Nanobody design against the amidase effector Tae4

The site on Tae4, a type VI secretion system amidase effector from the Telluria group, posed a mixed chemical problem. Greasy methionines and leucines on its helices lay beside aspartates and polar loops, so the nanobody had to cover hydrophobic surface without stranding polar groups. All structures and binding effects here were model predictions, not experimental findings.

Target sequence: MRPPLLTVMMHYPNRIKREDLYADIGWNDLVDNKAYNDTCAIRMSYGLLMAGVSLPGARMKAKAGVLKGRYMEPGQARLSNILRQQWGAPEVYKGEHAARNGIGLRTGVVSFFRIGGGHGGHIDLVVHKPGGRFQDCARVCFWDSETIWFWPLT

Starting nanobody: QVQLVESGGGLVQAGGSLRLSCAASGYTFSILNIGWFRQAPGKEREGVAAMIDSLNIPLYADSVKGRFTISRDKGKNTVYLQMDSLKPEDTATYYCAAHVLFPNGKLFFQWGQGTQVTVSS

Predicted structure:
Amino acid sequence: MRPPLLTVMMHYPNRIKREDLYADIGWNDLVDNKAYNDTCAIRMSYGLLMAGVSLPGARMKAKAGVLKGRYMEPGQARLSNILRQQWGAPEVYKGEHAARNGIGLRTGVVSFFRIGGGHGGHIDLVVHKPGGRFQDCARVCFWDSETIWFWPLT
Amino acid sequence: QVQLVESGGGLVQAGGSLRLSCAASGYTFSILNIGWFRQAPGKEREGVAAMIDSLNIPLYADSVKGRFTISRDKGKNTVYLQMDSLKPEDTATYYCAAHVLFPNGKLFFQWGQGTQVTVSS
């Protein structure tokens, strides 16, 4: 079952610093580890778990905080595949033009694959921000990605 | 450490209005997100309206859009829920909730005690 956007957003730690997030979940030892600099999948894991979504196969246990003992997924691609299992197939778009046209005014979870044609990925929430900006993200969008996955949340 | 205190609930006829208040108090914290959830007997708690720090706009559940309005006082210590055109289906205990950040880096989701709203037909 997909949660409402509002419920995920209420729990989504989009503005908290990485050091504070990692301290909350008991991962202080990872703050200086470059392999864990990218926090997007952990932040999505946090918001989804708090919204009641299970993440079967997630690899890393929170060691402290309200999520202590729960497994979180640090990898964007792996988290996206967990969500495919939980919510079914995403809408899949090749490139910015297809994604913007396909998503339209809807909101939900977005996962960006091969940002700028490179090796990077990002997972976030598509939202509407003040000033008439549609198809913005709670943290950041990478519409220049090769493949973009989308699950609508209302 | 942080207390959320709701007020303004009560009994109202369908079509009527109520204004809920949530006062946040405590020492040395930052409110990241604050909003309202509700729970009717035998149902799961559901989100109603929220002010999300990163969005600068409120979010609403589909069931209340156009009827409910969330707002915040200057200084962000009190949040309100104006509930207009109330329906019997809006009958529930309404909870204020906040995602707060303490100076030690601790992130905490705080609930209020709840205030009852009853809408008679």
């Amino acid at each position: 079952m997909r949660p409402p956007l509002l419920t995920v957003m209420m729990h989504y730690p989009n503005r908290i610093k990485r050091e504070d997030l990692y301290a909350d979940i008991g991962w202080n030892d990872l703050v200086d580890n470059k392999a864990y600099n990218d926090t997007c999948a952990i932040r999505m894991s946090y918001g989804l778990l708090m919204a009641g979504v299970s993440l079967p196969g997630a690899r890393m246990k929170a060691k402290a905080g309200v999520l202590k003992g729960r497994y979180m997924e640090p990898g964007q691609a792996r988290l996206s595949n967990i969500l495919r299992q939980q919510w079914g197939a995403p809408e899949v778009y090749k490139g910015e033009h297809a994604a913007r046209n396909g998503i339209g005014l809807r909101t939900g979870v977005v996962s960006f694959f091969r940002i700028g044609g490179g090796h990077g990925g990002h997972i976030d929430l598509v939202v509407h921000k003040p000033g008439g900006r549609f198809q913005d993200c709670a943290r950041v969008c990478f519409w220049d990605s090769e493949t973009i996955w989308f699950w609508p949340l209302t | 450490q942080v207390q959320l205190v709701e007020s303004g609930g009560g009994l109202v006829q369908a079509g009527g209005s109520l204004r809920l208040s949530c006062a946040a108090s405590g020492y040395t914290f930052s409110i990241l997100n604050i909003g309202w959830f509700r729970q009717a007997p035998g149902k799961e708690r559901e989100g109603v309206a929220a002010m999300i720090d990163s969005l600068n706009i409120p979010l609403y559940a589909d069931s209340v859009k156009g009827r409910f309005t969330i707002s915040r006082d200057k200084g962000k210590n009190t949040v309100y829920l104006q509930m207009d055109s109330l329906k019997p289906e809006d009958t529930a205990t309404y909870y204020c909730a906040a995602h707060v950040l303490f100076p030690n880096g601790k992130l905490f989701f705080q609930w209020g005690q709840g205030t009852q709203v009853t809408v008679s037909s």

Numbering runs sequentially along each chain, not by an antibody scheme. Each candidate was compared with the parent sequence, the best design up to that point.

Candidate 1. I57→G/L59→I/L107→I/F109→N altered CDR2 and CDR3. I57 had touched target P130, L59 target L6 and M9, L107 target I16, D24 and Y46, and F109 target M10 and H11. The changes were predicted to render the binder far less potent. G57 lost its contact, I59 and I107 slid off target M9 and Y46, and N109 hydrogen-bonded to target H11 but left M10. Lost hydrophobic cover was a plausible cause, though no single change could be blamed.

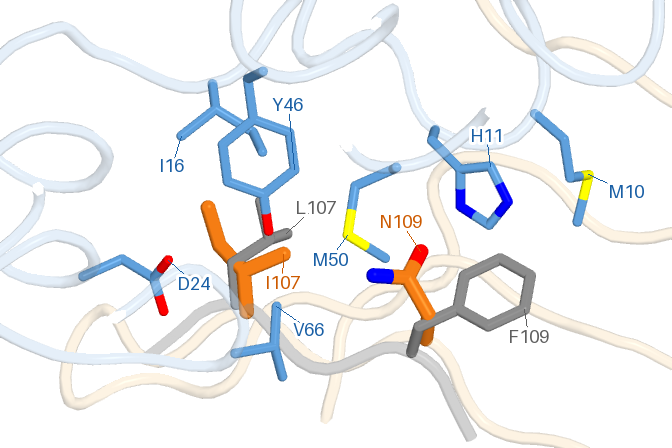
L107→I and F109→N near target M10, H11, I16, D24 and Y46, with old side chains gray, new ones orange and target residues blue. Throughout, dashed lines are the polar contacts of just the one model drawn; the text follows the consensus of the predictions, so the two can differ.

Candidate 2. I57→L changed only the CDR2 residue resting on target P130. The variant was expected to show far stronger binding and became the parent sequence. L57 kept that contact and also reached target V127. Moving the branch one carbon farther from the backbone probably fitted this nonpolar patch better.

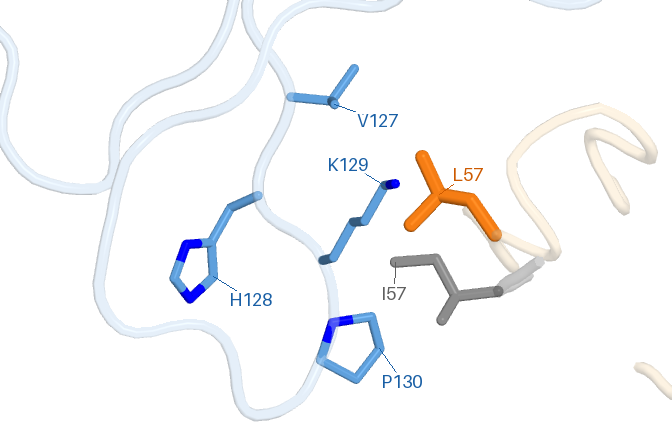
I57→L beside target V127, H128, K129 and P130.

Candidate 3. D53→N/L59→W/L107→V/F109→Y replaced a salt bridge partner of target R15 and the residues covering target L6/M9, I16/D24/Y46 and M10/H11, respectively. As modeled, the set greatly impaired binding. No reliable pose emerged, so lost charge could not be separated from altered side-chain size.

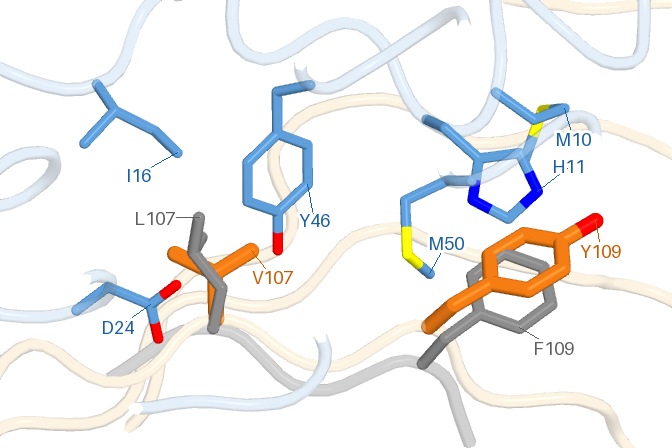
L107→V and F109→Y near target M10, H11, I16, D24 and Y46.

Candidate 4. In N33→L/G35→N/L57→W/F109→Y, N33 of CDR1 had hydrogen-bonded to the backbone of target M9 and M10, and G35 had grazed M10. L57 had covered target V127 and P130, and F109 target M10 and H11. The changes were predicted to leave the binder far less potent. Its placement was uncertain, but leucine could not have supplied the N33 side-chain hydrogen bonds, and the larger residues may have crowded the interface.

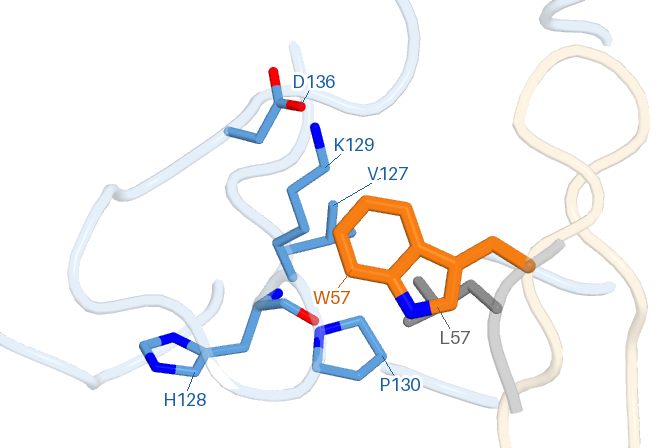
L57→W near target V127, K129, P130 and D136.

Candidate 5. P58→I/K106→R/L107→Y/F109→H replaced two residues with only glancing contacts, plus those on target I16/D24/Y46 and M10/H11. Expected binding was on par with the parent sequence, which was kept. Y107 covered the same residues without the backbone hydrogen bond to target D24. H109 and H99 hydrogen-bonded to target H11, while bonds from N33 to the M9 backbone and H99 to the M10 backbone disappeared. Gains and losses may have cancelled.

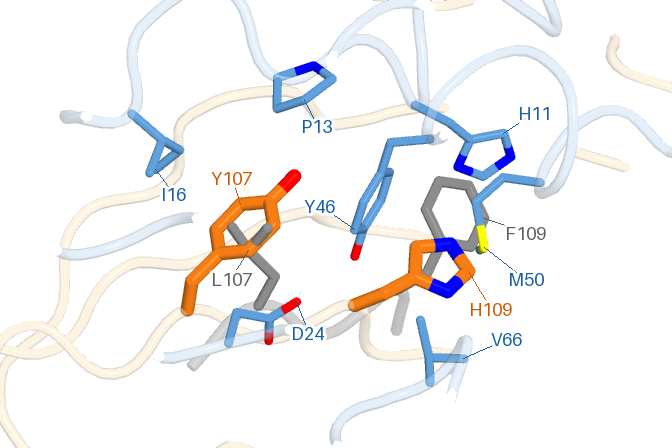
L107→Y and F109→H near target H11, I16, D24, Y46, M50 and V66.

Candidate 6. In I34→K/A50→N/H99→F/L107→P, I34 had brushed target M10 and A50 had packed against L6 and M10. H99 had contacted target H11 and the M10 backbone, and L107 had made a backbone hydrogen bond to target D24. The modeled effect was a large loss of binding, with no dependable pose. Polar groups near the greasy helix, or proline's lack of a backbone NH, could have contributed.

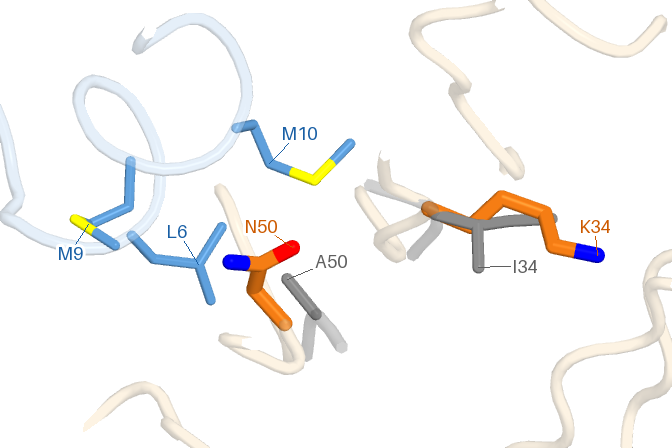
A50→N and I34→K, laid onto the parent sequence's pose, near target L6, M9 and M10.

Candidate 7. A98→I enlarged a CDR3 residue that only just reached target M10. It was predicted to make the binder less potent. I98 gained no contact, while N33 lost its bond to the target M9 backbone and A50 its packing on M10. The added bulk probably disturbed these neighbors.

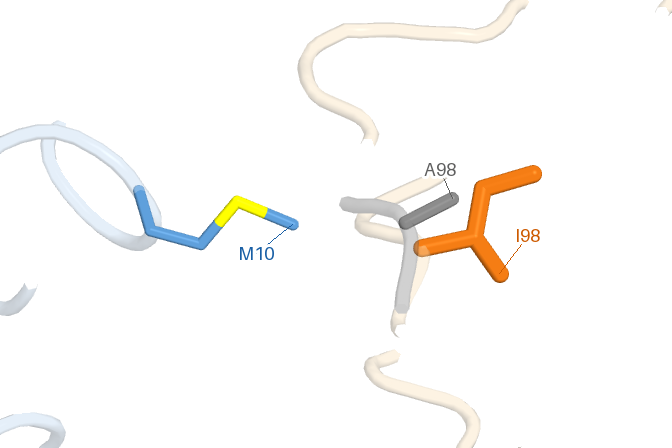
A98→I beside target M10.

Candidate 8. In I31→V/G35→R/S54→Y/L107→I, I31 had lacked a stable contact and G35 had skimmed target M10. S54 had hydrogen-bonded to target N14 and touched R15, and L107 had covered target I16, D24 and Y46. Far weaker binding was expected. The pose shifted: R35 took over the bonds from N33 to the target backbone, Y54 moved to target C137–R139, and I107 merely grazed target D20. The new hydrogen bonds apparently did not repay the lost fit.

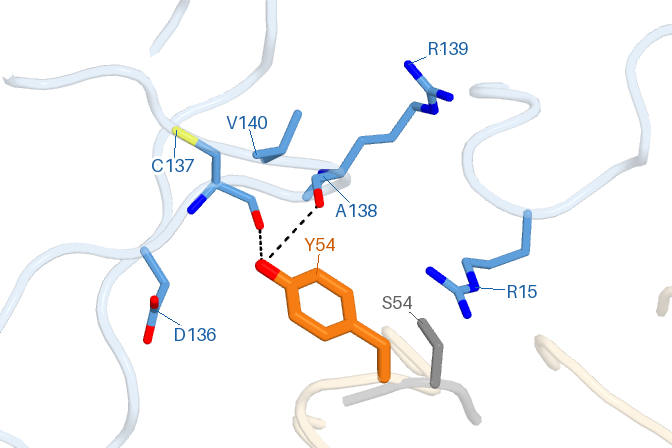
S54→Y, with the old binder laid onto the new pose, near target R15, C137, A138 and R139.

Candidate 9. L101→Y changed a CDR3 residue at the fringe of target D20. In the model it left binding essentially unaffected and was not retained. Y101 packed against that aspartate and hydrogen-bonded to it, but the added contacts brought no evident benefit.

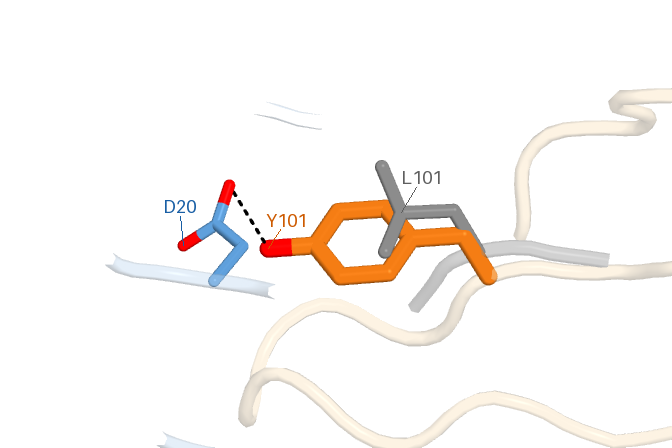
L101→Y beside target D20.

Candidate 10. I52→R/D53→P/L57→I/P58→D reworked CDR2, where the old residues had respectively packed on target M9, paired with R15, covered V127 and P130, and brushed P130. The set was predicted to render the binder far less potent, and gave no trustworthy pose. It reversed the favorable change of candidate 2, and arginine against methionine may have added to the cost.

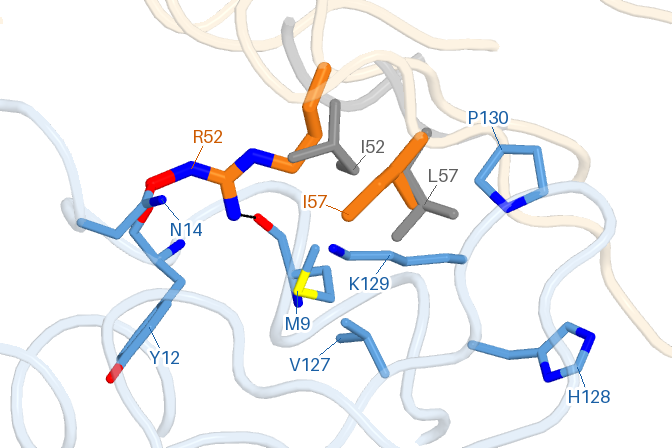
L57→I and I52→R near target M9, N14, V127 and P130.

Candidate 11. G35→N/L55→M/L57→N/F109→L replaced residues lying near target M10, K129/A138, V127/P130 and M10/H11, respectively. The variant was expected to bind far more weakly. With no convincing pose, the cause stayed open, although polar N57 seemed ill suited to a valine and proline patch.

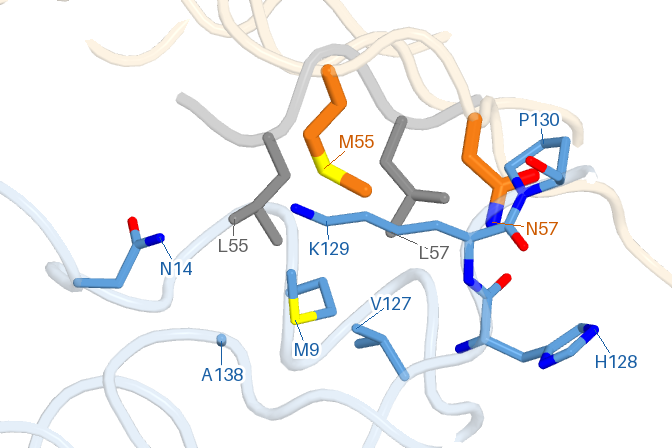
L55→M and L57→N, laid onto the parent sequence's pose, near target M9, V127, K129, P130 and A138.

Candidate 12. L101→Q returned to the leucine that had grazed target D20. As modeled, it enhanced binding and was carried forward. Q101 hydrogen-bonded to the aspartate. Since tyrosine had also done so without gain, the slimmer, flexible amide may have made that bond at less cost.

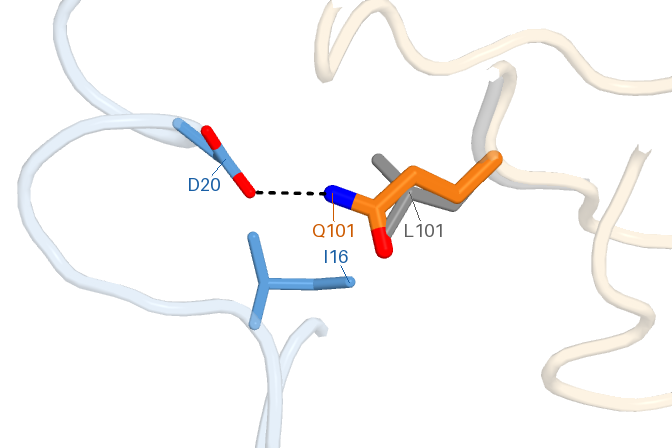
L101→Q near target I16 and D20.

Candidate 13. N56→D added a charge at a CDR2 position with no persistent contact. The binder was predicted to remain about equally potent, and the change was dropped. D56 only brushed target P130 and found no charged partner.

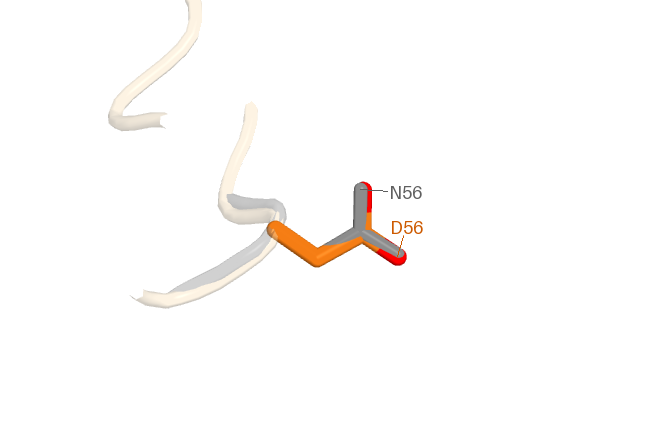
N56→D, with no target residue close enough to draw.

Candidate 14. K106→R replaced a CDR3 lysine hydrogen-bonded to the backbone of target A23. Expected binding matched the parent sequence, which stayed in place. R106 formed a salt bridge with target D24 instead, probably trading one polar contact for another of similar worth.

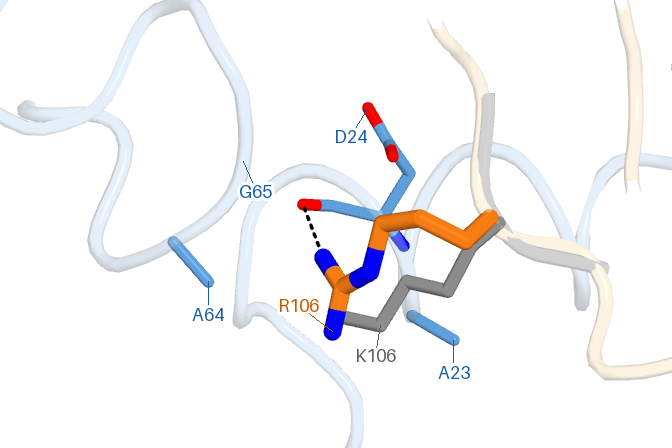
K106→R near target A23, D24, A64 and G65.

Candidate 15. In A50→S/L55→F/L57→D/F108→Y, the old residues had respectively touched target L6/M10, A138, V127/P130 and, faintly, V66. The changes greatly impaired modeled binding. S50 lost target L6, D57 lost V127, F55 moved to R15, and H99 lost its bond to the M10 backbone. Putting polar groups on nonpolar patches was a likely contributor.

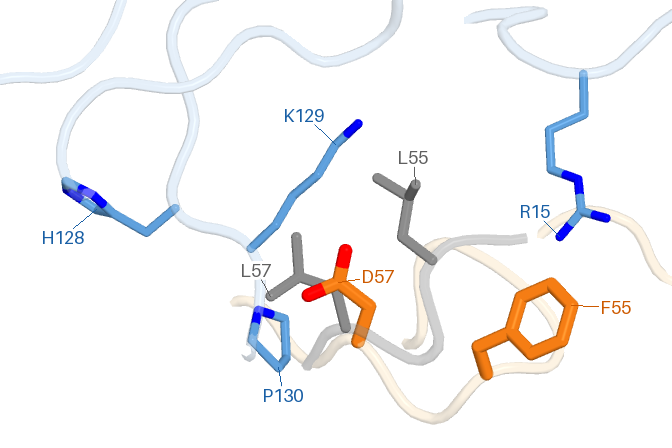
L55→F and L57→D, with the old binder laid onto the new pose, near target R15, K129 and P130.

Candidate 16. F29→S/H99→F/F102→D/F109→M replaced two phenylalanines that lacked stable contacts, along with H99, bonded to the target M10 backbone and touching H11, and F109, lying on both residues. The set was predicted to make the binder more potent and became the parent sequence. F99 packed against target M10, H11 and Y46, M109 kept M10 and H11, and S29 and D102 stayed clear. Framework D62 gained a hydrogen bond to target T154, and Q101 reached I16. Better hydrophobic packing may have outweighed the lost histidine bond, but no change was isolated, and F99 had also appeared in the unfavorable candidate 6.

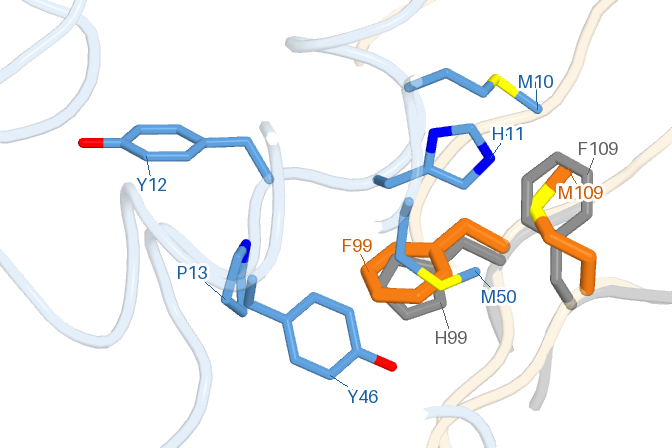
H99→F and F109→M near target M10, H11, Y46 and M50.

Candidate 17. N56→M replaced an asparagine now in slight contact with target P130. Binding was expected to be on par with the parent sequence, so it was not adopted. M56 held no lasting contact, suggesting, as aspartate had, that this position contributed little.

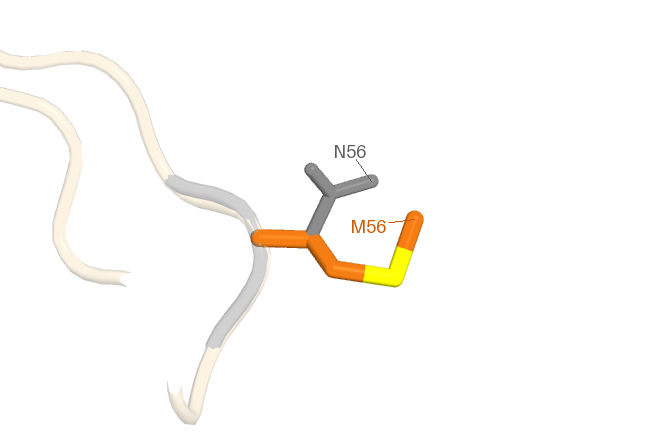
N56→M, with no target residue within drawing range.

Candidate 18. L55→F enlarged the CDR2 residue lying against target K129 and A138. It left modeled binding about the same and was not kept. F55 preserved those contacts and added target M9, so the ring seemed tolerated without being useful.

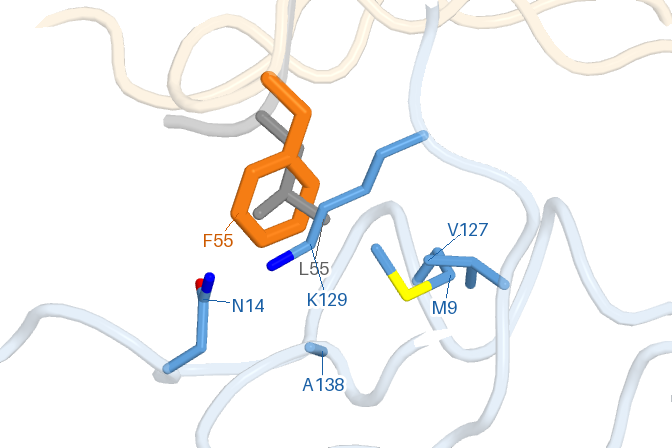
L55→F near target M9, V127, K129 and A138.

The best design was candidate 16, carrying F29→S/I57→L/H99→F/L101→Q/F102→D/F109→M. It was predicted to bind far better than the starting nanobody, with a confidently modeled interface.

Final sequence: QVQLVESGGGLVQAGGSLRLSCAASGYTSSILNIGWFRQAPGKEREGVAAMIDSLNLPLYADSVKGRFTISRDKGKNTVYLQMDSLKPEDTATYYCAAFVQDPNGKLFMQWGQGTQVTVSS

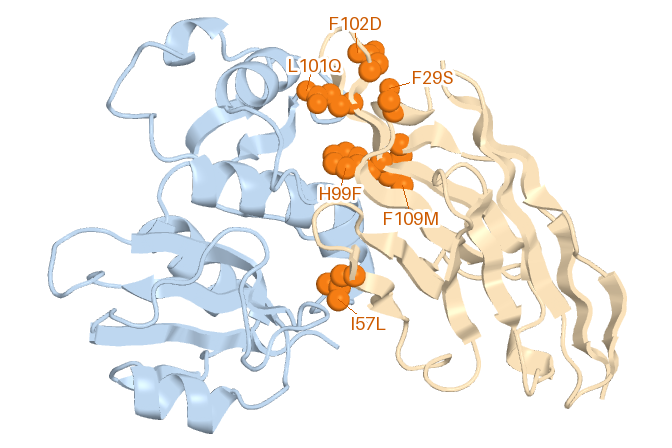
The final complex, with the target pale blue, the binder pale orange and side chains that differ from the start as orange spheres.

The predictions favored nonpolar cover over target L5–H11, supplied by binder F37, A50, I52, L59, F99 and M109, with N33 hydrogen-bonding to the backbone of target M9 and M10. The clearest individual preferences were leucine at binder position 57, against target V127, and glutamine at 101, facing target D20. Binder L107 on target I16, D24 and Y46, S54 on N14 and R15, and D62 on T154 completed the main contacts. Positions 55, 56 and 106 accepted the single changes tried without gain.

The predictions argued against added bulk at binder position 98. Less certainly, because they came only in combinations, they disfavored larger residues at 35, polar or charged ones at 50, 52 and 57, and shortening or β-branching at 107. An extra hydrogen bond or salt bridge was not by itself enough to improve predicted binding.